Engineer: The target is a gamma-glutamylcyclotransferase AIG2-like domain-containing protein from Sphingomonadaceae.

Target sequence: MTSDRDLLFVYGSLRPAFDGDMARWLAAAARHLGSAWASGRLYRLAGYPGFVPEGEGRVAGDLFSLPDPVPLLAVLDAFEECSEAFPEPREYRRERLVVEGPQGPVRAWAYVYARPVDALALIPDGDFLG

Starting minibinder: MKKKKKKKKILNRIIERLRKLLKKLDALDEDDNEKETDEFFDEFLDIIFDYYSFQAENGVDDPEFNRLFLKVLRKLKKKRRR

The two are predicted to dock like this:
Amino acid sequence: MTSDRDLLFVYGSLRPAFDGDMARWLAAAARHLGSAWASGRLYRLAGYPGFVPEGEGRVAGDLFSLPDPVPLLAVLDAFEECSEAFPEPREYRRERLVVEGPQGPVRAWAYVYARPVDALALIPDGDFLG
Amino acid sequence: MKKKKKKKKILNRIIERLRKLLKKLDALDEDDNEKETDEFFDEFLDIIFDYYSFQAENGVDDPEFNRLFLKVLRKLKKKRRR
Repeated sequence: MTSDRDLLFVYGSLRPAFDGDMARWLAAAARHLGSAWASGRLYRLAGYPGFVPEGEGRVAGDLFSLPDPVPLLAVLDAFEECSEAFPEPREYRRERLVVEGPQGPVRAWAYVYARPVDALALIPDGDFLG
Repeated sequence: MKKKKKKKKILNRIIERLRKLLKKLDALDEDDNEKETDEFFDEFLDIIFDYYSFQAENGVDDPEFNRLFLKVLRKLKKKRRR
């Protein structure tokens, strides 16, 4: 088993099926391991989602192995605007969580939504692409 | 002293690559093809990779890099469509 600090769970615009610029970059820079699922709720924002790892529900995503995690996570932190260059409160926070990967539970990095969700719409199936 | 000058020279080259990329993005028409945008995005990621690898090794936090980085990131994000 590779180090779990080398894994990333993505549930929005970074998923391969979204096929945006960052999704294509991640697919080229890292190794896609397959579909994955995280416990929690997915909320709809202005054209992108926010994941909260609490409550009942299941969020669909994808799992990646990061061969060069330090610089790759720095790029991702900047893209998600949660590096130190961005003001508090930040929209996302990077955390480790247990996700259901293609070969069972693993610990992976994820960008969890860090602002209040009271006014946001729930994505009913937990699948931003679906 | 010579090692400090070599490290500053490497950092300055990384920052200059980012300045050149910002100039290229500023010159890009709205209708320019996706291939040029993909190449600039790839170049941005290479620069970011080199900077943060350099930072991890040397403990650098350069305010000029951070300012340019944010400008380039915002321009590249605007070119991503819905």

Analyst: All structures and outcomes here are computed, not measured, with each effect drawn from a comparison of predicted interfaces.

Engineer: The binder's F49, in helix 2, rests against target D68 and P71, and its loop residue R80 against target D21. Does F49N with R80I tend to improve or spoil binding?

Analyst: It tends to spoil predicted binding, so the starting design remains our template. No reliable pose emerges, which leaves the cause unclear.

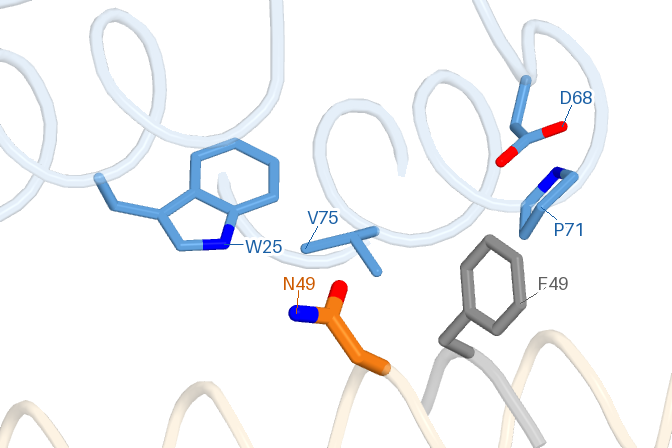
F49N near target W25, D68, P71 and V75, with the old side chain gray, the new one orange and target residues blue. Throughout, dashed lines are the polar contacts of just the one model drawn; only those that persist from model to model count as bonds in the text.

Engineer: What verdict would you give D42Q with L73F? In helix 2, D42 has no steady partner, while L73 in helix 3 touches target F79.

Analyst: Favourable; modelled binding goes up, and this becomes the template. Q42 grazes target D21 and W25, and F73 lies against target E81 and F86, although binder K77 loses its packing and backbone hydrogen bond with target F79. The aromatic pairing may help, but neither edit is tested alone.

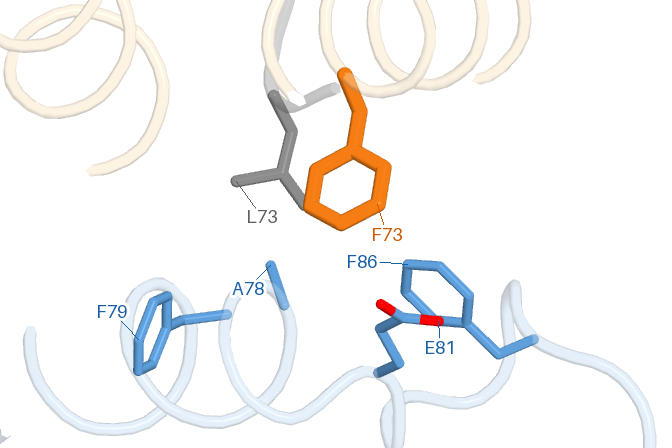
L73F near target A78, F79, E81 and F86.

Engineer: D38 in helix 2 sits close to the similarly charged target D21. True or false: D38S weakens binding.

Analyst: False, it is predicted to strengthen it, and the edit is carried forward. S38 hydrogen-bonds to target D21, and binder F49 gains contact with target W25. Exchanging a repelling charge for a small hydrogen-bond donor probably explains the gain.

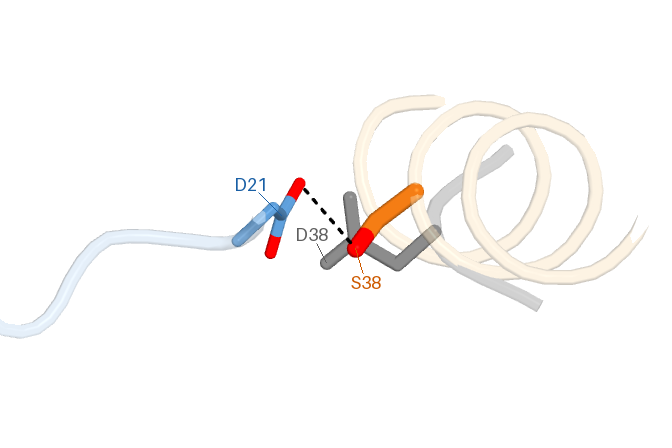
D38S beside target D21.

Engineer: In helix 2, D46 hydrogen-bonds to target W25 and I48 touches target V75. What would you anticipate from D46E with I48F?

Analyst: A large decline in predicted binding, so the template stays. Either larger side chain might crowd the interface, but the pose is too uncertain to tell.

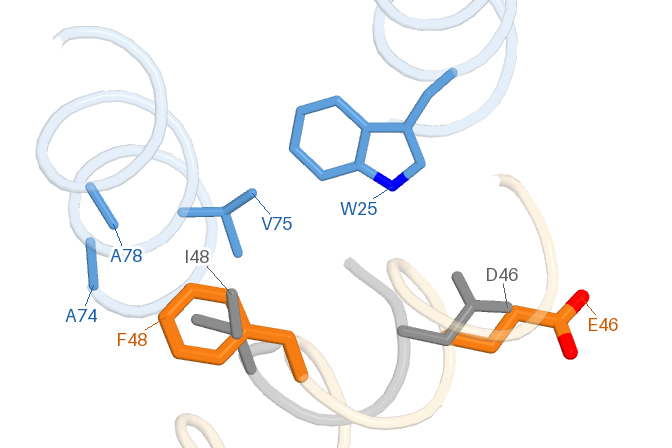
I48F and D46E near target W25, A74, V75 and A78.

Engineer: Should I expect I48L with S53A to boost binding? On helix 2, I48 meets target V75 and S53 meets target P71.

Analyst: Yes, a boost is predicted, and both edits join the template. Each position keeps its partner, while target V75 gains contact with binder Y52 and loses it with binder L45. Leucine and alanine both favour helices and may settle this segment better, though their contributions cannot be separated.

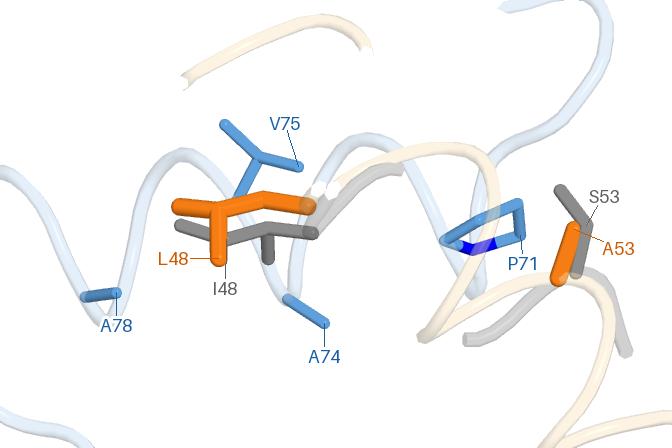
I48L and S53A near target P71, A74, V75 and A78.

Engineer: Binder Q42 now hydrogen-bonds to the backbone of target D21, and F49 nestles among target W25, D68, P71 and L72. Does Q42E with F49Y raise, lower or preserve binding?

Analyst: It preserves computed binding, and the template stays. E42 loses the backbone bond and only brushes target W25. Y49 keeps the hydrophobic contacts and hydrogen-bonds to target D68, so a gain may offset a loss.

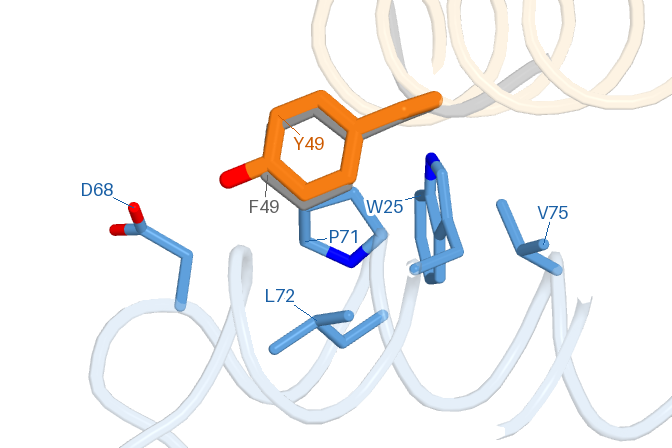
F49Y among target W25, D68, P71, L72 and V75.

Engineer: R81, in the binder's terminal loop, has no lasting target contact. Does R81K tend to improve or spoil binding?

Analyst: It seems to do neither in the predictions, and is not kept. Lysine finds no partner either, probably explaining the indifference.

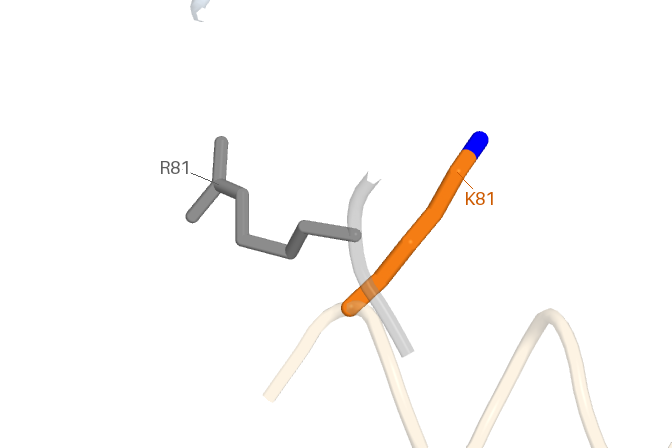
R81K, with no target residue close enough to draw.

Engineer: What is your verdict on R13E, at a helix 1 position without steady target contact?

Analyst: Neutral; predicted binding is flat, and the template keeps R13. Glutamate also stays clear of the target, so this charge seems to matter little.

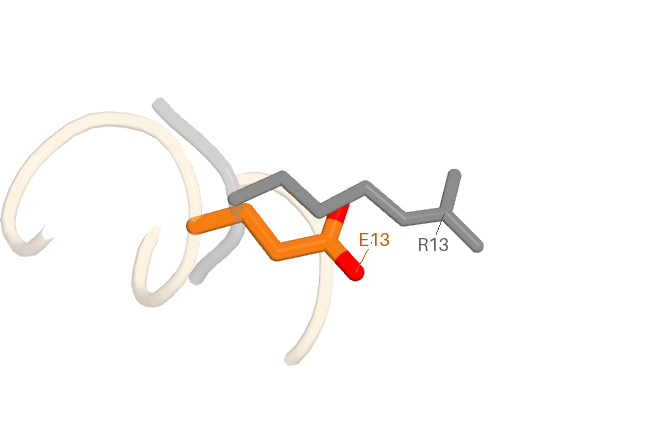
R13E, with no target residue within drawing range.

Engineer: I15 in helix 1 has no regular target partner, whereas F49 touches target W25, D68, P71 and L72. True or false: I15D with F49K weakens binding.

Analyst: True, modelled binding becomes much weaker, and both are dropped. D15 makes no steady contact, and K49 retains only target W25 and L72. Losing the ring probably costs packing, though aspartate might also destabilise the binder's fold.

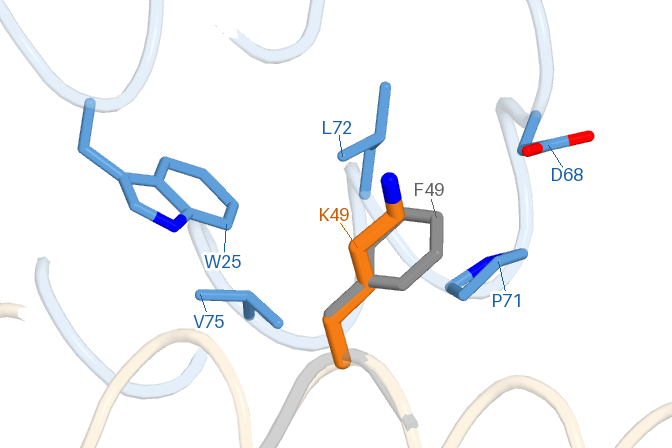
F49K among target W25, D68, P71, L72 and V75.

Engineer: What would you anticipate from R82N? This last loop residue of the binder has no stable hold on the target.

Analyst: Essentially no predicted change, so the template stands. N82 is equally unengaged, suggesting that the tip contributes little.

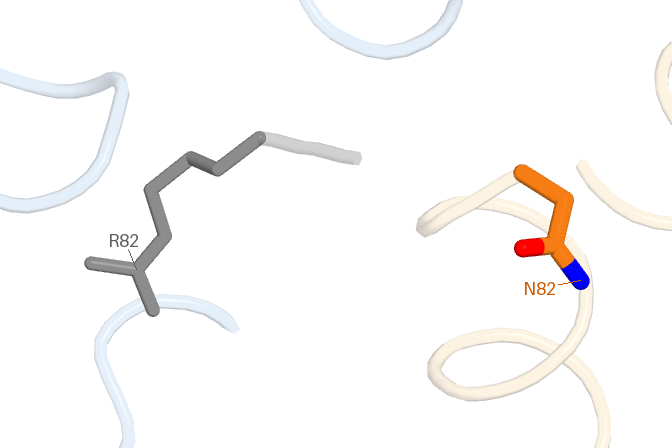
R82N, with the old binder laid onto the new pose and no target residue near enough to draw.

Engineer: K77 in helix 3 forms a salt bridge with target E81. Should I expect K77F to boost binding?

Analyst: No, expect a decline; K77 stays. F77 leans on target F79, but that apparently fails to repay the lost charge pairing.

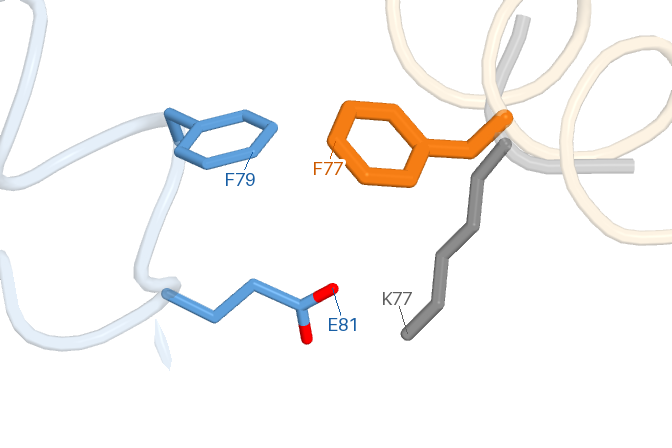
K77F near target F79 and E81.

Engineer: In helix 2, S38 hydrogen-bonds to target D21, and F41 presses against target D21, M22 and F79. Does S38E with F41D raise, lower or preserve binding?

Analyst: It lowers predicted binding, so neither is kept. E38 forms a salt bridge with target R24, but both new acids lie against target D21, and D41 lacks the contacts with target M22 and F79. Repulsion and lost hydrophobic packing are plausible causes.

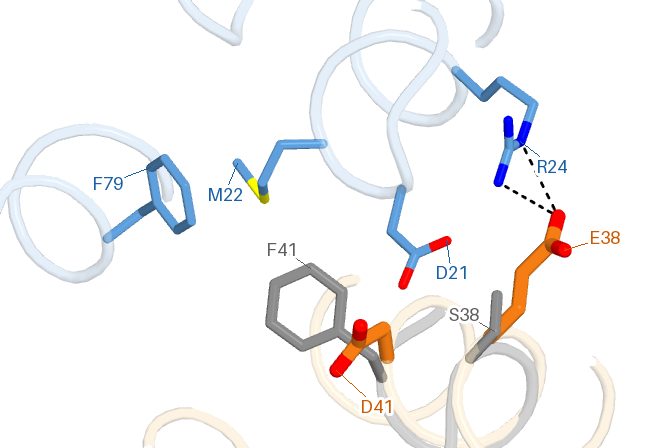
F41D and S38E near target D21, M22, R24 and F79.

Engineer: Binder A53 touches target P71. Does A53K tend to improve or spoil binding?

Analyst: Neither, by prediction, so the template keeps alanine. K53 still touches target P71 and adds a salt bridge to target D68, perhaps too exposed to water to bring a net gain.

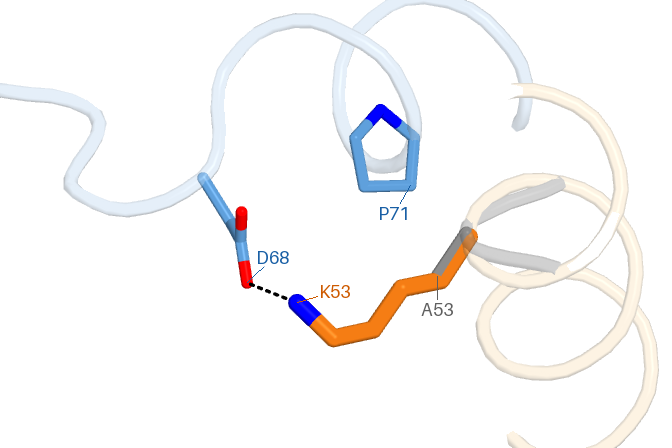
A53K near target D68 and P71.

Engineer: What verdict would you give S38E with D46N? Binder S38 and D46 hydrogen-bond to target D21 and W25, respectively.

Analyst: Neutral; computed binding is flat, and the template is unchanged. N46 keeps the bond to target W25, which binder Q42 now also touches. E38 trades its hydrogen bond for contact with target D21 and a salt bridge to target R24, possibly an even exchange. This suggests that F41D drove the earlier decline.

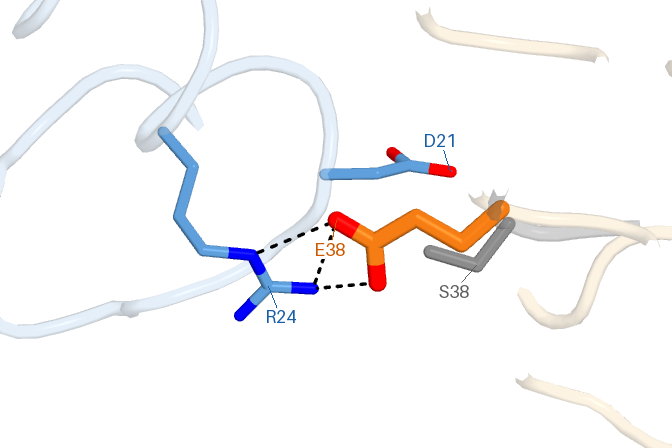
S38E near target D21 and R24.

Engineer: Binder F41 contacts target D21, M22 and F79, and L48 contacts target V75. True or false: F41K with L48V weakens binding.

Analyst: True, predicted binding falls sharply, and the variant is set aside. V48 still reaches target V75, while K41 makes a salt bridge with target D21 but loses target M22 and F79. The bridge probably cannot replace the ring's packing, though valine may share the blame.

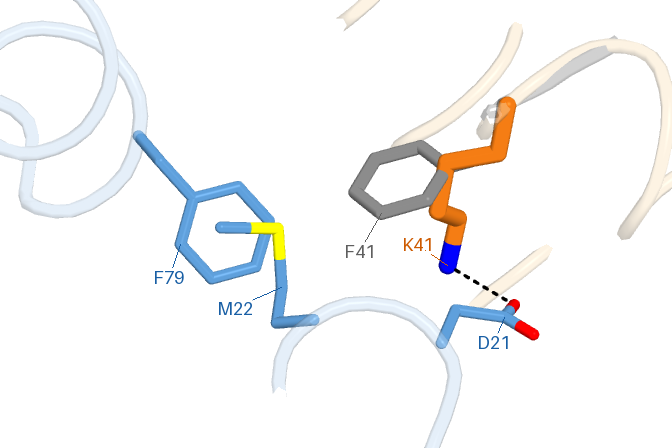
F41K near target D21, M22 and F79.

Engineer: What would you anticipate from S38E with F49P? S38 bonds to target D21, and F49 sits among target W25, D68, P71 and L72.

Analyst: A steep decline in modelled binding, so the template holds. E38 pairs with target R24 but lies near the negative D21, and P49 touches only target V75. Binder Q42 and D46 lose their hydrogen bonds, although binder L70 gains contact with target A85. Since S38E was tolerated alongside D46N, proline is the likelier cause, removing the aromatic ring and perhaps distorting helix 2.

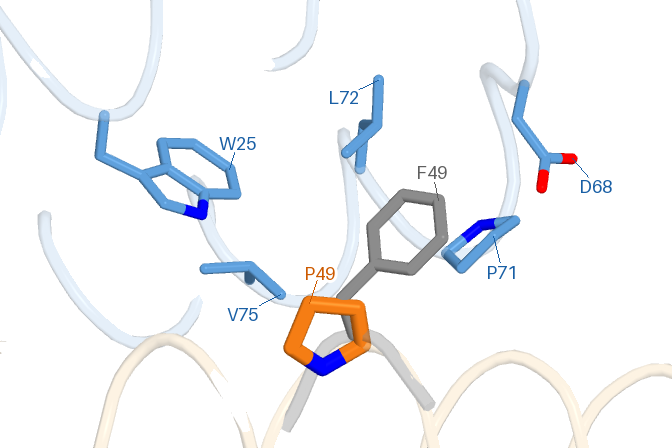
F49P near target W25, D68, P71, L72 and V75.

Engineer: Does F49H with Y52F raise, lower or preserve binding? F49 has those same partners, and Y52 in helix 2 covers target P71, A74 and V75.

Analyst: It lowers expected binding, and neither edit is adopted. F52 keeps its partners, whereas H49 holds target P71 and L72 but loses W25 and D68. The smaller, more polar histidine probably fills this site less well.

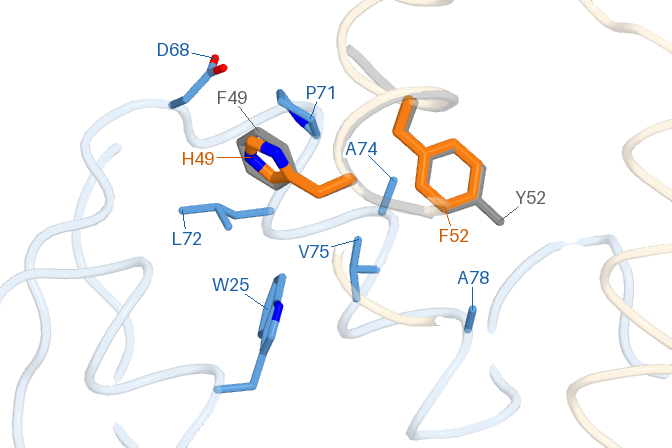
F49H and Y52F near target W25, D68, P71, L72, A74 and V75.

Engineer: Which design is best overall?

Analyst: The template carrying D38S, D42Q, I48L, S53A and L73F, which is predicted to bind far better than the start, with a confidently modelled interface.

Final sequence: MKKKKKKKKILNRIIERLRKLLKKLDALDEDDNEKETSEFFQEFLDILFDYYAFQAENGVDDPEFNRLFLKVFRKLKKKRRR

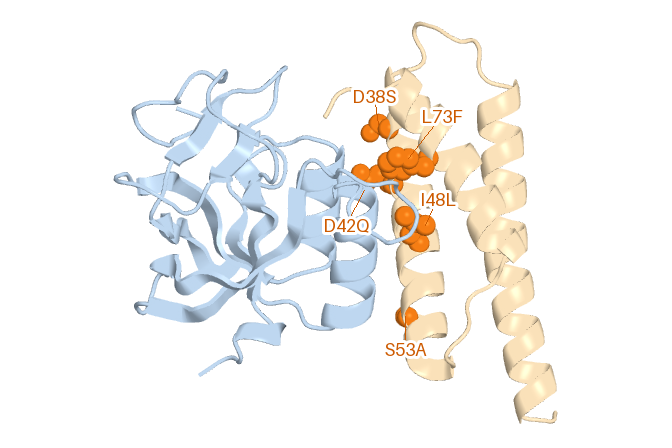
The final complex, with the target pale blue, the binder pale orange and side chains that differ from the start as orange spheres.

Engineer: What does this target want from a binder?

Analyst: The predictions favour a hydrophobic face on helix 2, though most evidence comes from paired edits. Binder F41 covers target M22 and F79, and position 49 suits phenylalanine or tyrosine against target W25, P71 and L72. Binder L45, L48, Y52 and A53 extend that face from target M22 and W25 to P71 and V75, while F69 and F73 in helix 3 meet target F86.

Around this core, they favour polar partners: binder S38, Q42 and R80 for target D21, aspartate or asparagine at 46 for target W25, and a positive K77 for target E81. Binder positions 13, 81 and 82 tolerate the edits tried.

They argue against charge at binder position 41, aspartate at 38, and asparagine, lysine, histidine or proline at 49, with phenylalanine and valine at 48 also suspect. A new salt bridge does not by itself promise better predicted binding, especially when it costs aromatic packing.